Editing a minibinder against an N-acetylmuramidase domain

The surface covered by this binder is made of helices, short stretches of strand and several loops, with aromatic and aliphatic side chains lying among charged and polar ones. It belongs to an N-acetylmuramidase domain-containing protein from Gammaproteobacteria. All structures and binding effects described here are computed predictions, not measurements.

Target sequence: MNVAERLGCEVASIKAVSEVESSGDAYFSNGKPKMLFEAHIFSRLTSRAYDTTHPSISSRTWNRSLYMGGISEYTRLNKAIELNPNAAIQSASWGRFQIMGFNFKLAGYSTAEAFVEGMFKSERSQLNAFLTFVEKSGLVEHIRDKNWAAFARGYNGSQYQQNQYDLKLEKAYKKYASLKVTS

Starting binder, 93 residues: ESKFLLEFLFRFMFQTLFIDSPEELEEVFEDHLSFLEEIKESPESEEEEEEILSEVKESLEVYAEKFRKRHPDDEKRKLLENFLKKAKEILER

The predicted pose of the binder on its target:
């Protein structure tokens, strides 16, 4: 059963949401999932144990200057894995939809490690994780009903009109509905 | 740049709505306040600042609405209200 059938949504609606809510490529050029490591989350999940000894990967507060960006984020992640692998992977956002690793259960995985394996496996696994997260967040009914304003408000927040998310979703839906894709 | 940071922050805040531990939530709220401090200091003009602060205020209202629906208990409600008070103080500086 494909994801559209499982959620009771048109395929065109699923494709529209996937397109509009994507933050770009699913993988870096080296084949690893797009990833951003969050030192303040690592600090929290490790009870501040590394804030003094490893300030580049563990910080009590959010600190924009610690980001390396792009593929180089794996340098920070790998250092954190040496200290606490489970906390490290939970402290990063992963894939095309930038789901935080600590939400692995909402993404449909029993462990953070299984979630990361899914992010490496395929773009389809990343999409399925995102849609499971949306479903468990209570927003699937808006996709099913094609109520794009309600979905955009729920997922993107009150600024959805200023950023035109509802209009982007409607436009993407009409595009995919006109293509008559096989499900 | 500043708009991208706002979208990142509020998607991140949305993903933390499902944390149930009051102790963890209190720490997460401090993280949110740290983000707001950085965003408050990021604009290069008064016009950019006004736009950002308006979007933050509106997004915090949506966040609070979702949080109260998710966490109806008094203990977490008090944590939320303290967070909103501190967030307002940051935004009004």
């Amino acid at each position: 059963m494909n994801v559209a059938e499982r959620l009771g949504c048109e395929v065109a609606s699923i494709k529209a949401v996937s397109e509009v809510e994507s933050s770009g490529d699913a993988y870096f050029s080296n084949g690893k999932p797009k990833m951003l490591f969050e030192a303040h989350i690592f600090s929290r999940l490790t009870s501040r144990a590394y804030d003094t000894t490893h300030p580049s990967i563990s910080s009590r507060t959010w600190n924009r200057s610690l980001y390396m960006g792009g593929i180089s984020e794996y340098t920070r992640l790998n250092k954190a894995i040496e200290l606490n692998p489970n906390a490290a992977i939970q402290s990063a956002s992963w894939g095309r939809f930038q789901i935080m690793g600590f939400n692995f259960k909402l993404a449909g995985y029993s462990t953070a490690e299984a979630f990361v394996e899914g992010m490496f496996k395929s773009e389809r696994s990343q999409l399925n994780a995102f849609l499971t997260f949306v479903e468990k967040s209570g927003l699937v009914e808006h996709i099913r009903d094609k109520n794009w304003a309600a979905f955009a408000r729920g997922y993107n927040g009150s600024q959805y009109q200023q950023n035109q998310y509802d209009l982007k979703l409607e436009k993407a839906y009409k595009k995919y509905a006109s293509l008559k894709v096989t499900s | 740049e500043s708009k991208f940071l706002l979208e990142f922050l509020f998607r991140f805040m949305f993903q933390t709505l499902f944390i149930d531990s009051p102790e963890e939530l209190e720490e997460v709220f401090e993280d949110h306040l740290s983000f707001l401090e950085e965003i408050k200091e990021s604009p290069e003009s008064e016009e950019e600042e006004e736009e950002i602060l308006s979007e933050v205020k509106e997004s915090l209202e949506v966040y609070a609405e979702k949080f109260r629906k998710r966490h109806p208990d008094d203990e977490k409600r008090k944590l939320l209200e303290n967070f909103l008070k501190k967030a307002k103080e940051i935004l009004e500086r």

The binder meets the target with three helices. Each round edits the parent sequence, meaning the best design so far, and is compared with it. Edited residues always belong to the binder, and edits are dropped unless stated otherwise.

Round 1 puts methionine in place of Glu7, a helix 1 residue that hydrogen bonds to the target's Asn163. The edit is predicted to impair binding severely. The variant cannot be placed reliably on the target, so its contacts are unknown, but methionine would be a poor substitute for a carboxylate as a hydrogen bond acceptor.

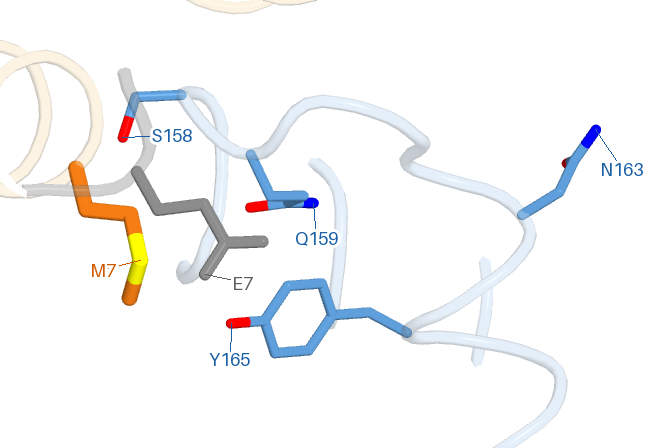
Methionine (orange) in place of binder Glu7 (gray), with target residues Ser158, Gln159, Asn163 and Tyr165 in blue. Throughout, dashed lines are the polar contacts of just the one model drawn; the text counts only contacts that most of the models share.

Round 2 combines methionine in place of Thr16 with glutamine in place of Glu65. Thr16, in helix 1, rests against the target's Phe102, while Glu65, in helix 3, forms a salt bridge with the target's Arg153. The pair comes out far behind in the prediction, with no dependable bound structure. Crowding at position 16, the lost charge at 65, or both could be responsible.

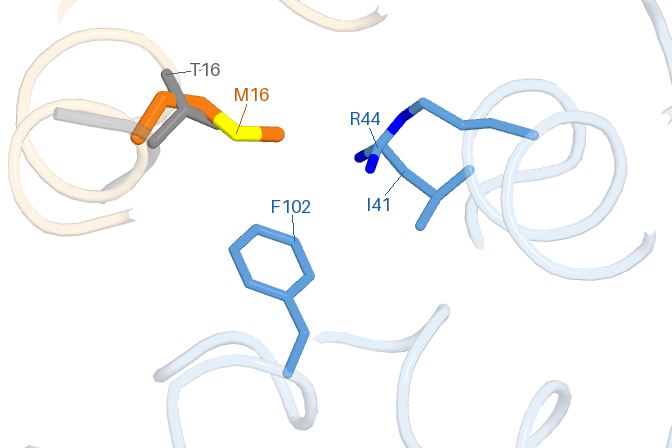
Methionine in place of binder Thr16, with target Ile41, Arg44 and Phe102.

Round 3 tries threonine in place of Ile19, a loop residue that only grazes the target's Arg44. This is predicted to weaken binding, and the binder's placement becomes uncertain. So faint a contact hardly explains the result; perhaps isoleucine helps shape the loop after helix 1.

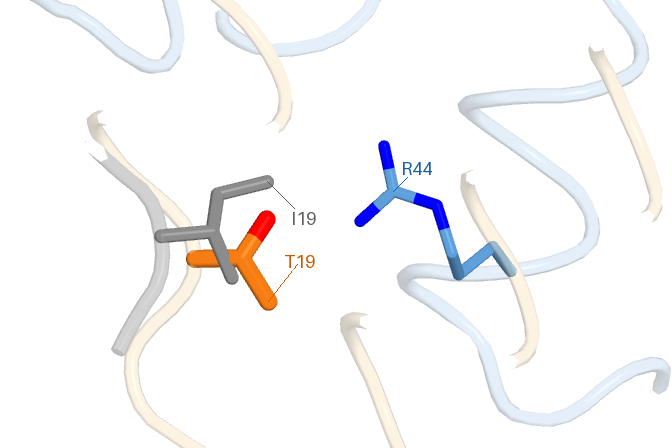
Threonine in place of binder Ile19, overlaid on the parent's pose, with target Arg44.

Round 4 puts tyrosine in place of Val62, which lies in helix 3 against the target's Ser158. The edit is predicted to be harmful. No clear binding arrangement emerges, though a plausible reading is that an aromatic ring is too bulky to fit between this helix and the target loop.

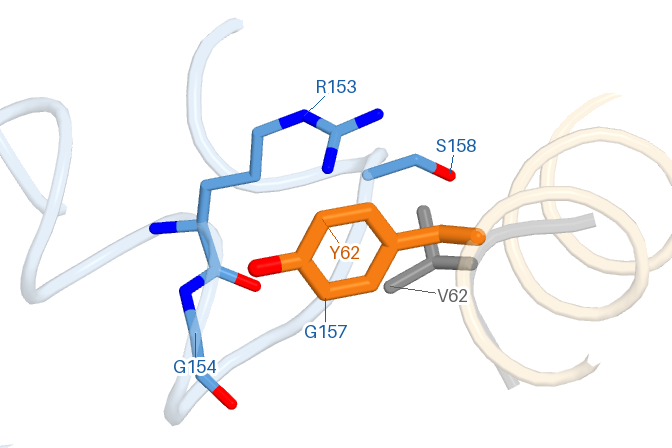
Tyrosine in place of binder Val62, overlaid on the parent's pose, with target Arg153, Gly154, Gly157 and Ser158.

Round 5 tests tyrosine in place of Glu7, the hydrogen bond partner of the target's Asn163. Binding is predicted to weaken greatly, and the modelled complex is unreliable. Methionine and tyrosine both remove the negative charge and add nonpolar bulk, which suggests that glutamate's charge or shape matters here.

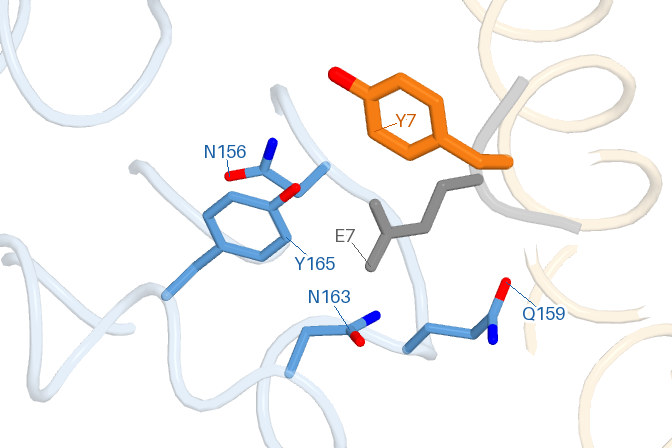
Tyrosine in place of binder Glu7, with target Asn156, Gln159, Asn163 and Tyr165.

Round 6 combines lysine in place of Phe8 with isoleucine in place of Val62. Phe8, in helix 1, only brushes the target's Leu36 and Glu38, and Val62 sits against the target's Ser158. Together the edits are predicted to improve binding greatly, and both enter the parent sequence.

Lys8 forms a salt bridge with the target's Glu38, Ile62 lies against the target's Arg153 and Gly157, and the binder's Phe14 gains contact with the target's Leu139. A positive charge probably suits the acidic neighbour better than a ring does, and isoleucine may fill space that valine leaves open. This round cannot divide the credit.

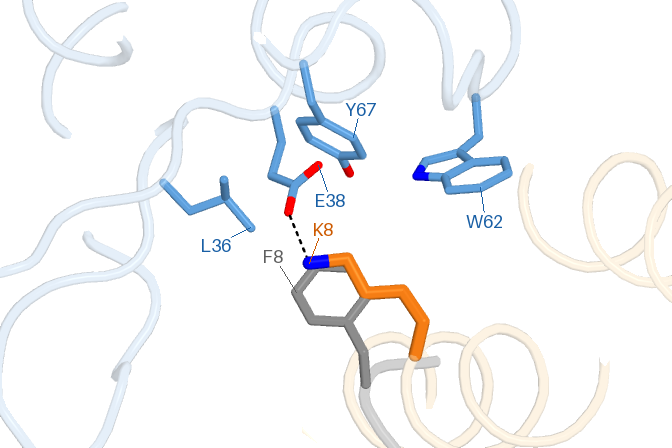
Lysine in place of binder Phe8, with target Leu36, Glu38, Trp62 and Tyr67.

Round 7 puts phenylalanine in place of Lys8, the partner of the target's Glu38, and glutamine in place of Ile62, which touches the target's Arg153 and Gly157. In the prediction this variant comes out far behind, without a trustworthy position on the target. It gives up both a charge pair and a compact hydrophobic side chain, and either loss may matter.

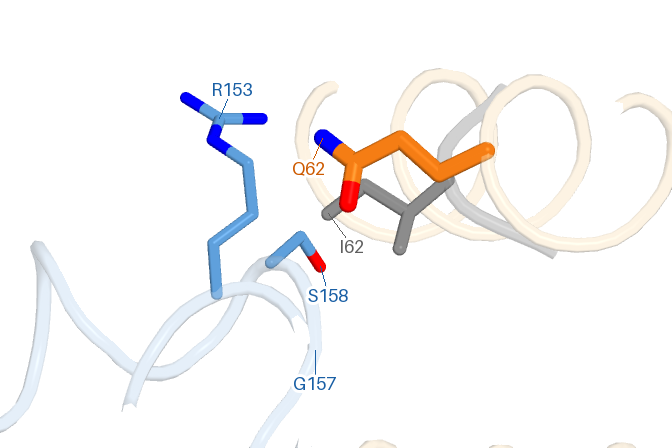
Glutamine in place of binder Ile62, with target Arg153, Gly157 and Ser158.

Round 8 tries leucine in place of Arg11 and threonine in place of Glu58. Arg11, in helix 1, leans on the target's Tyr155, and Glu58, in helix 3, on the target's Ser158. The combination is predicted to be very harmful. Leu11 makes only a glancing contact with the target's Gln98, whereas Thr58 still meets Ser158. Leucine may be too short for its site, although the lost charge at 58 could also contribute.

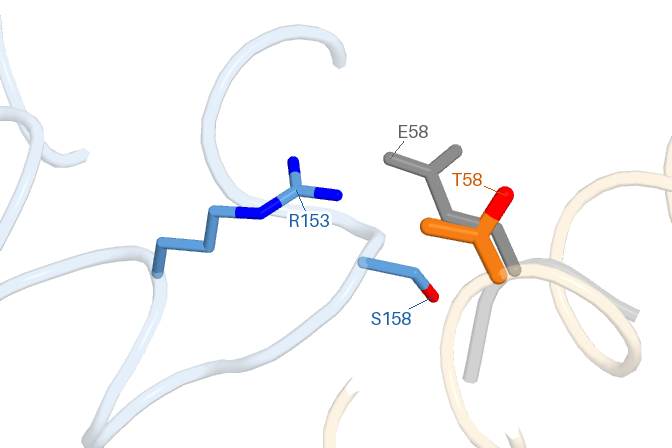
Threonine in place of binder Glu58, with target Arg153 and Ser158.

Round 9 pairs phenylalanine in place of Lys8 with serine in place of Glu55. Lys8 bridges to the target's Glu38, and Glu55, in helix 3, scarcely reaches the target's Ser158. The edits are predicted to impair binding. Ser55 gains a hydrogen bond from its backbone to that serine, but Phe8 again just skims the target's Leu36 and Glu38. The missing salt bridge is the likelier cause, though it is not tested alone.

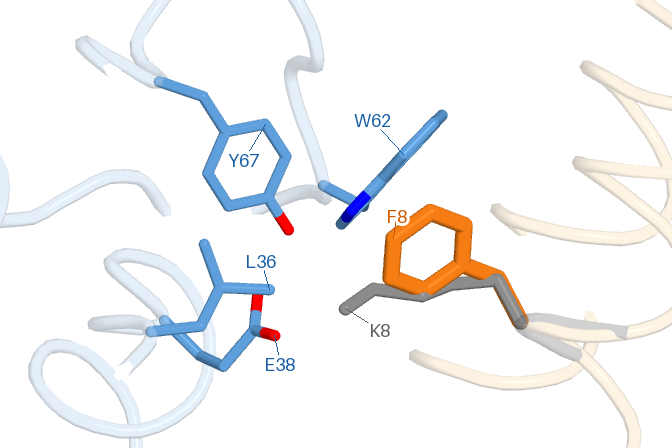
Phenylalanine in place of binder Lys8, with target Leu36, Glu38, Trp62 and Tyr67.

Round 10 puts glutamate in place of Lys3 and arginine in place of Gln15, both in helix 1. Lys3 has no lasting target contact. Gln15 rests on the target's Met100, hydrogen bonds to the target backbone at Gln98 and Met100, and bonds through its own backbone to the target's Asn103. The pair is predicted to weaken binding sharply, leaving the bound geometry unresolved. Arginine probably cannot reproduce glutamine's close polar fit, but the charge reversal at position 3 may share the blame.

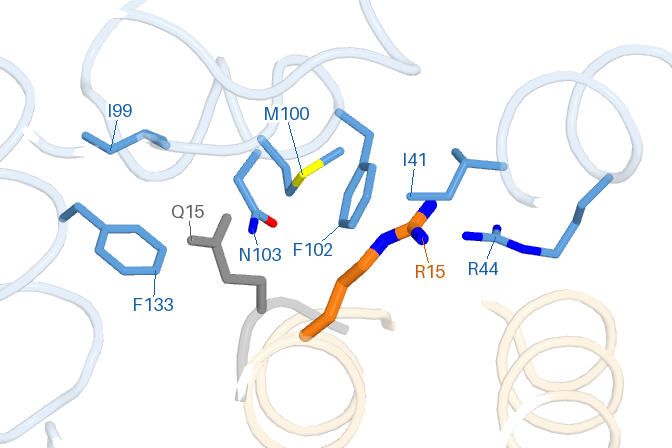
Arginine in place of binder Gln15, overlaid on the parent's pose, with target Ile99, Met100, Phe102 and Asn103.

Round 11 tests isoleucine in place of Glu1 and phenylalanine in place of Thr16. Glu1, at the chain's tip, lightly touches the target's Arg64, and Thr16 sits on the target's Phe102. The variant comes out far behind in the prediction and has no convincing docked structure. Both larger residues tried at 16 accompany a steep loss, hinting at limited room, but each comes with another edit.

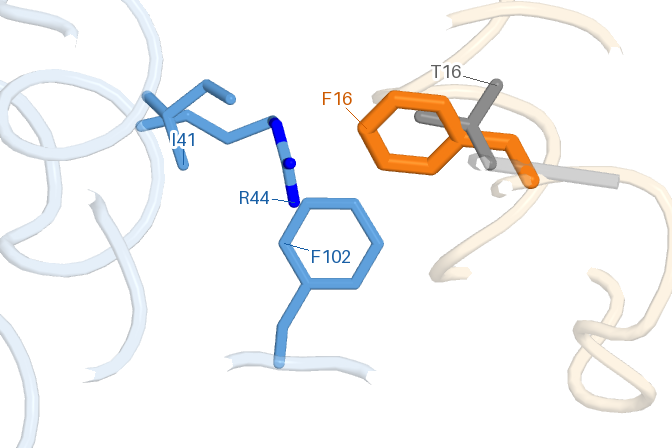
Phenylalanine in place of binder Thr16, with target Ile41, Arg44 and Phe102.

Round 12 puts serine in place of Glu51, a helix 3 residue with no consistent target contact. The edit is predicted to be harmless but brings no clear gain, so the parent sequence stays. Ser51 finds no steady partner either, which fits the neutral result. Elsewhere, the binder's Asp31 loses contact with the target's His40 at no apparent cost.

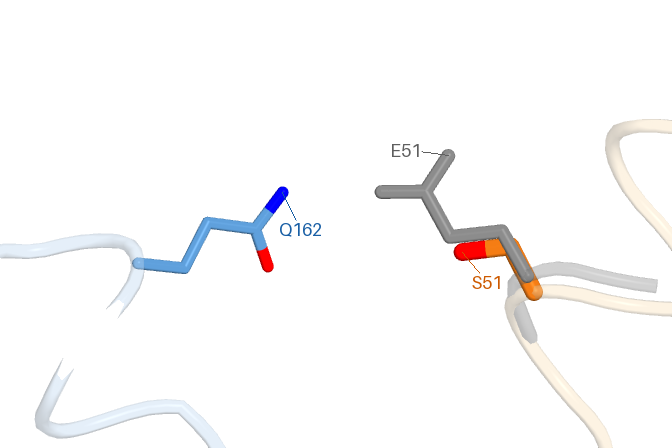
Serine in place of binder Glu51, with target Gln162.

Round 13 tries leucine in place of Glu55, which has only a marginal contact with the target's Ser158. This is predicted to strengthen binding, and Leu55 joins the parent sequence. Leucine settles against the target's Ser158 and Gln159, and its backbone hydrogen bonds to Ser158. Serine at 55 makes that bond too, so leucine's particular contribution may be to cover the loop with a larger nonpolar side chain.

Other contacts shift as well. The binder's Lys3 now engages the target's Gln159, its Gln15 gains a hydrogen bond to the target's Asn103 while losing the one to Gln98, and its Asp31 leaves the target's His40.

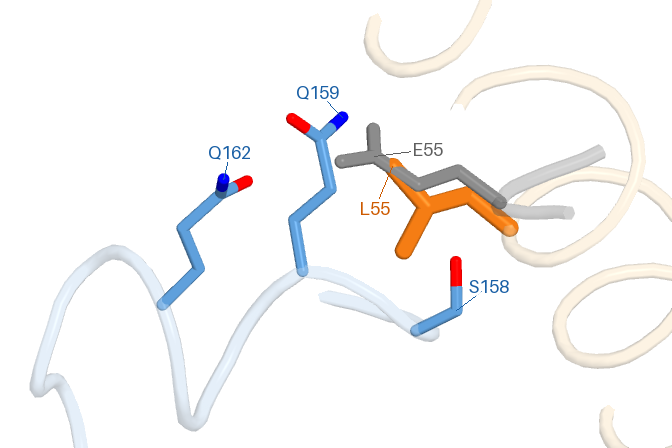
Leucine in place of binder Glu55, with target Ser158, Gln159 and Gln162.

Round 14 puts tyrosine in place of Arg11, which at this stage lies against the target's Tyr155 and hydrogen bonds to its backbone. The edit is predicted to be helpful and is kept. Tyr11 instead bonds to the target backbone at Gln98 and rests on the target's Met100, while the binder's Phe18 slips off the target's Phe133. Tyrosine seems to offer a useful combination of reach, packing surface and a polar tip, which leucine does not supply.

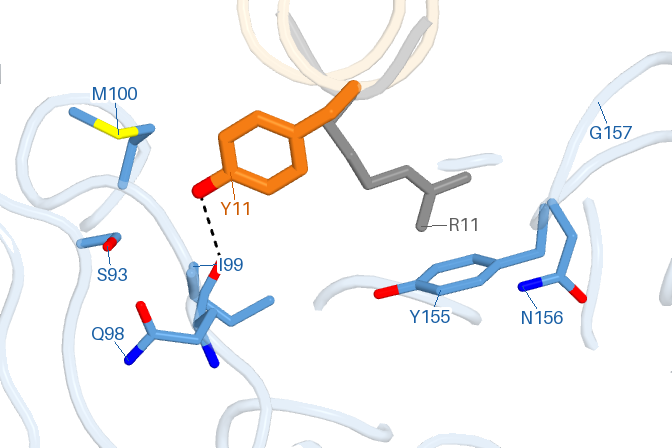
Tyrosine in place of binder Arg11, with target Ser93, Gln98, Met100 and Tyr155.

Round 15 tests tyrosine in place of Phe10, whose ring extends from helix 1 onto the target's Asn156 and Gly157. The change is predicted to impair binding heavily, and no reliable complex results. Since only a hydroxyl is added, the ring's tip may have no spare room or no partner for a buried polar group.

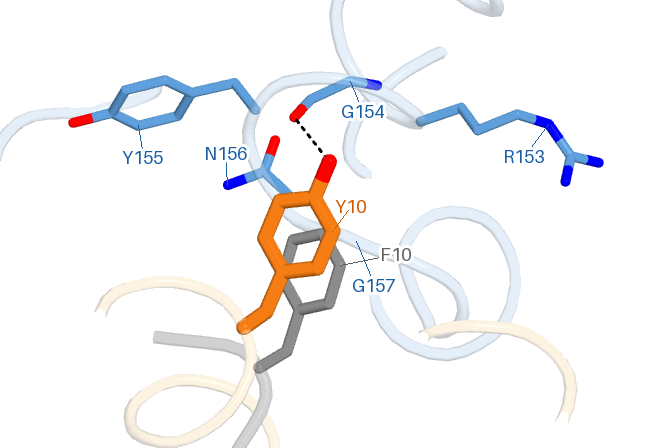
Tyrosine in place of binder Phe10, with target residues Arg153 through Gly157.

Round 16 puts methionine in place of Phe35, a helix 2 residue lying against the target's Trp62. The variant comes out ahead in the prediction and becomes the parent sequence. Met35 touches the same tryptophan, so the contacts do not explain the gain. A flexible side chain may simply fit the indole ring more comfortably.

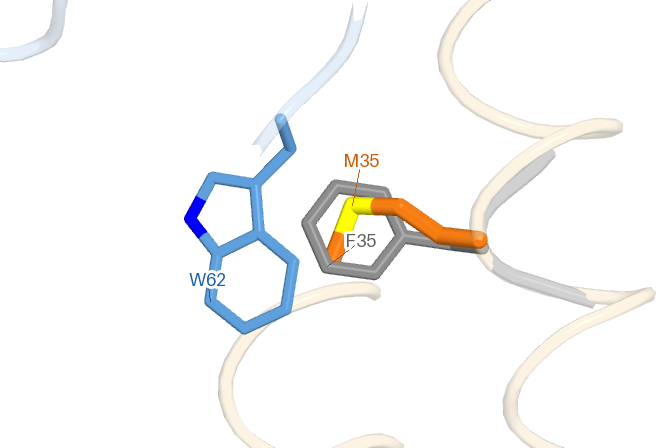
Methionine in place of binder Phe35, with target Trp62.

Round 17 tries arginine in place of Phe14, a helix 1 residue nestled among the target's Phe133, Ser137, Leu139 and Tyr155. Predicted binding is about unchanged, and Phe14 stays. Arg14 keeps contact with the target's Phe133 and Tyr155 and adds a hydrogen bond to the Tyr155 backbone, which may offset the packing it gives up.

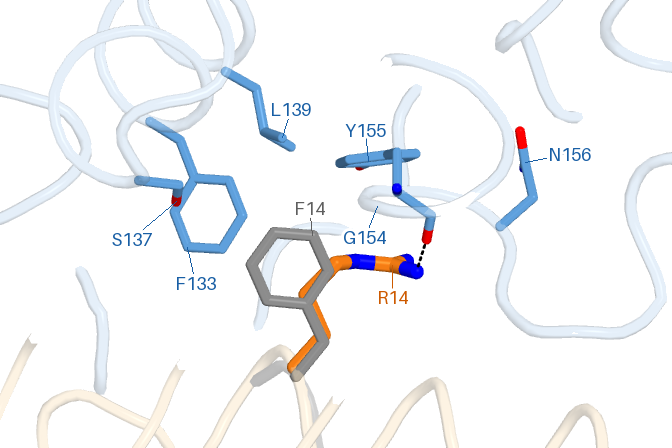
Arginine in place of binder Phe14, with target Phe133, Ser137, Leu139 and Tyr155.

The best design overall is that of round 16, which carries Lys8, Tyr11, Met35, Leu55 and Ile62. It comes out far ahead of the starting binder in the prediction, and its interface is modelled with confidence.

Final sequence: ESKFLLEKLFYFMFQTLFIDSPEELEEVFEDHLSMLEEIKESPESEEEEEEILSLVKESLEIYAEKFRKRHPDDEKRKLLENFLKKAKEILER

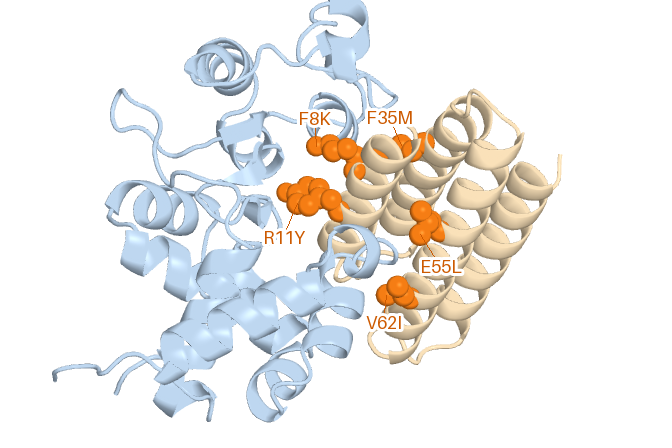
The whole final complex, with the target in pale blue, the binder in pale orange and the side chains that differ from the start as orange spheres.

Against this target, the predictions favor a helix 1 that mixes aromatic packing with well-placed polar groups. That means a positive charge at 8 facing the target's Glu38, phenylalanine at 10 over the target's Asn156 and Gly157, and tyrosine at 11 and glutamine at 15 to bond with the target backbone at Gln98 and Met100. Position 14 accepts either phenylalanine or arginine against the target's Phe133 and Tyr155. Glutamate at 7 and threonine at 16 appear worth keeping, although Glu7's original hydrogen bond is not among the final contacts.

On helix 2, the predictions favor methionine at 35 against the target's Trp62, while the untested Glu24, Glu27 and Asp31 pair with the basic patch formed by the target's Arg44 and Arg48. On helix 3, they favor medium-sized aliphatic side chains at 55 and 62 along the target stretch from Arg153 to Gln159.

The edits to avoid, by these predictions, are methionine or tyrosine at 7, tyrosine at 10 or 62, and threonine at 19. Phenylalanine at 8, leucine at 11, arginine at 15, extra bulk at 16 and glutamine at 62 are also suspect, though the evidence against them, like that for Lys8 and Ile62, comes only from paired edits.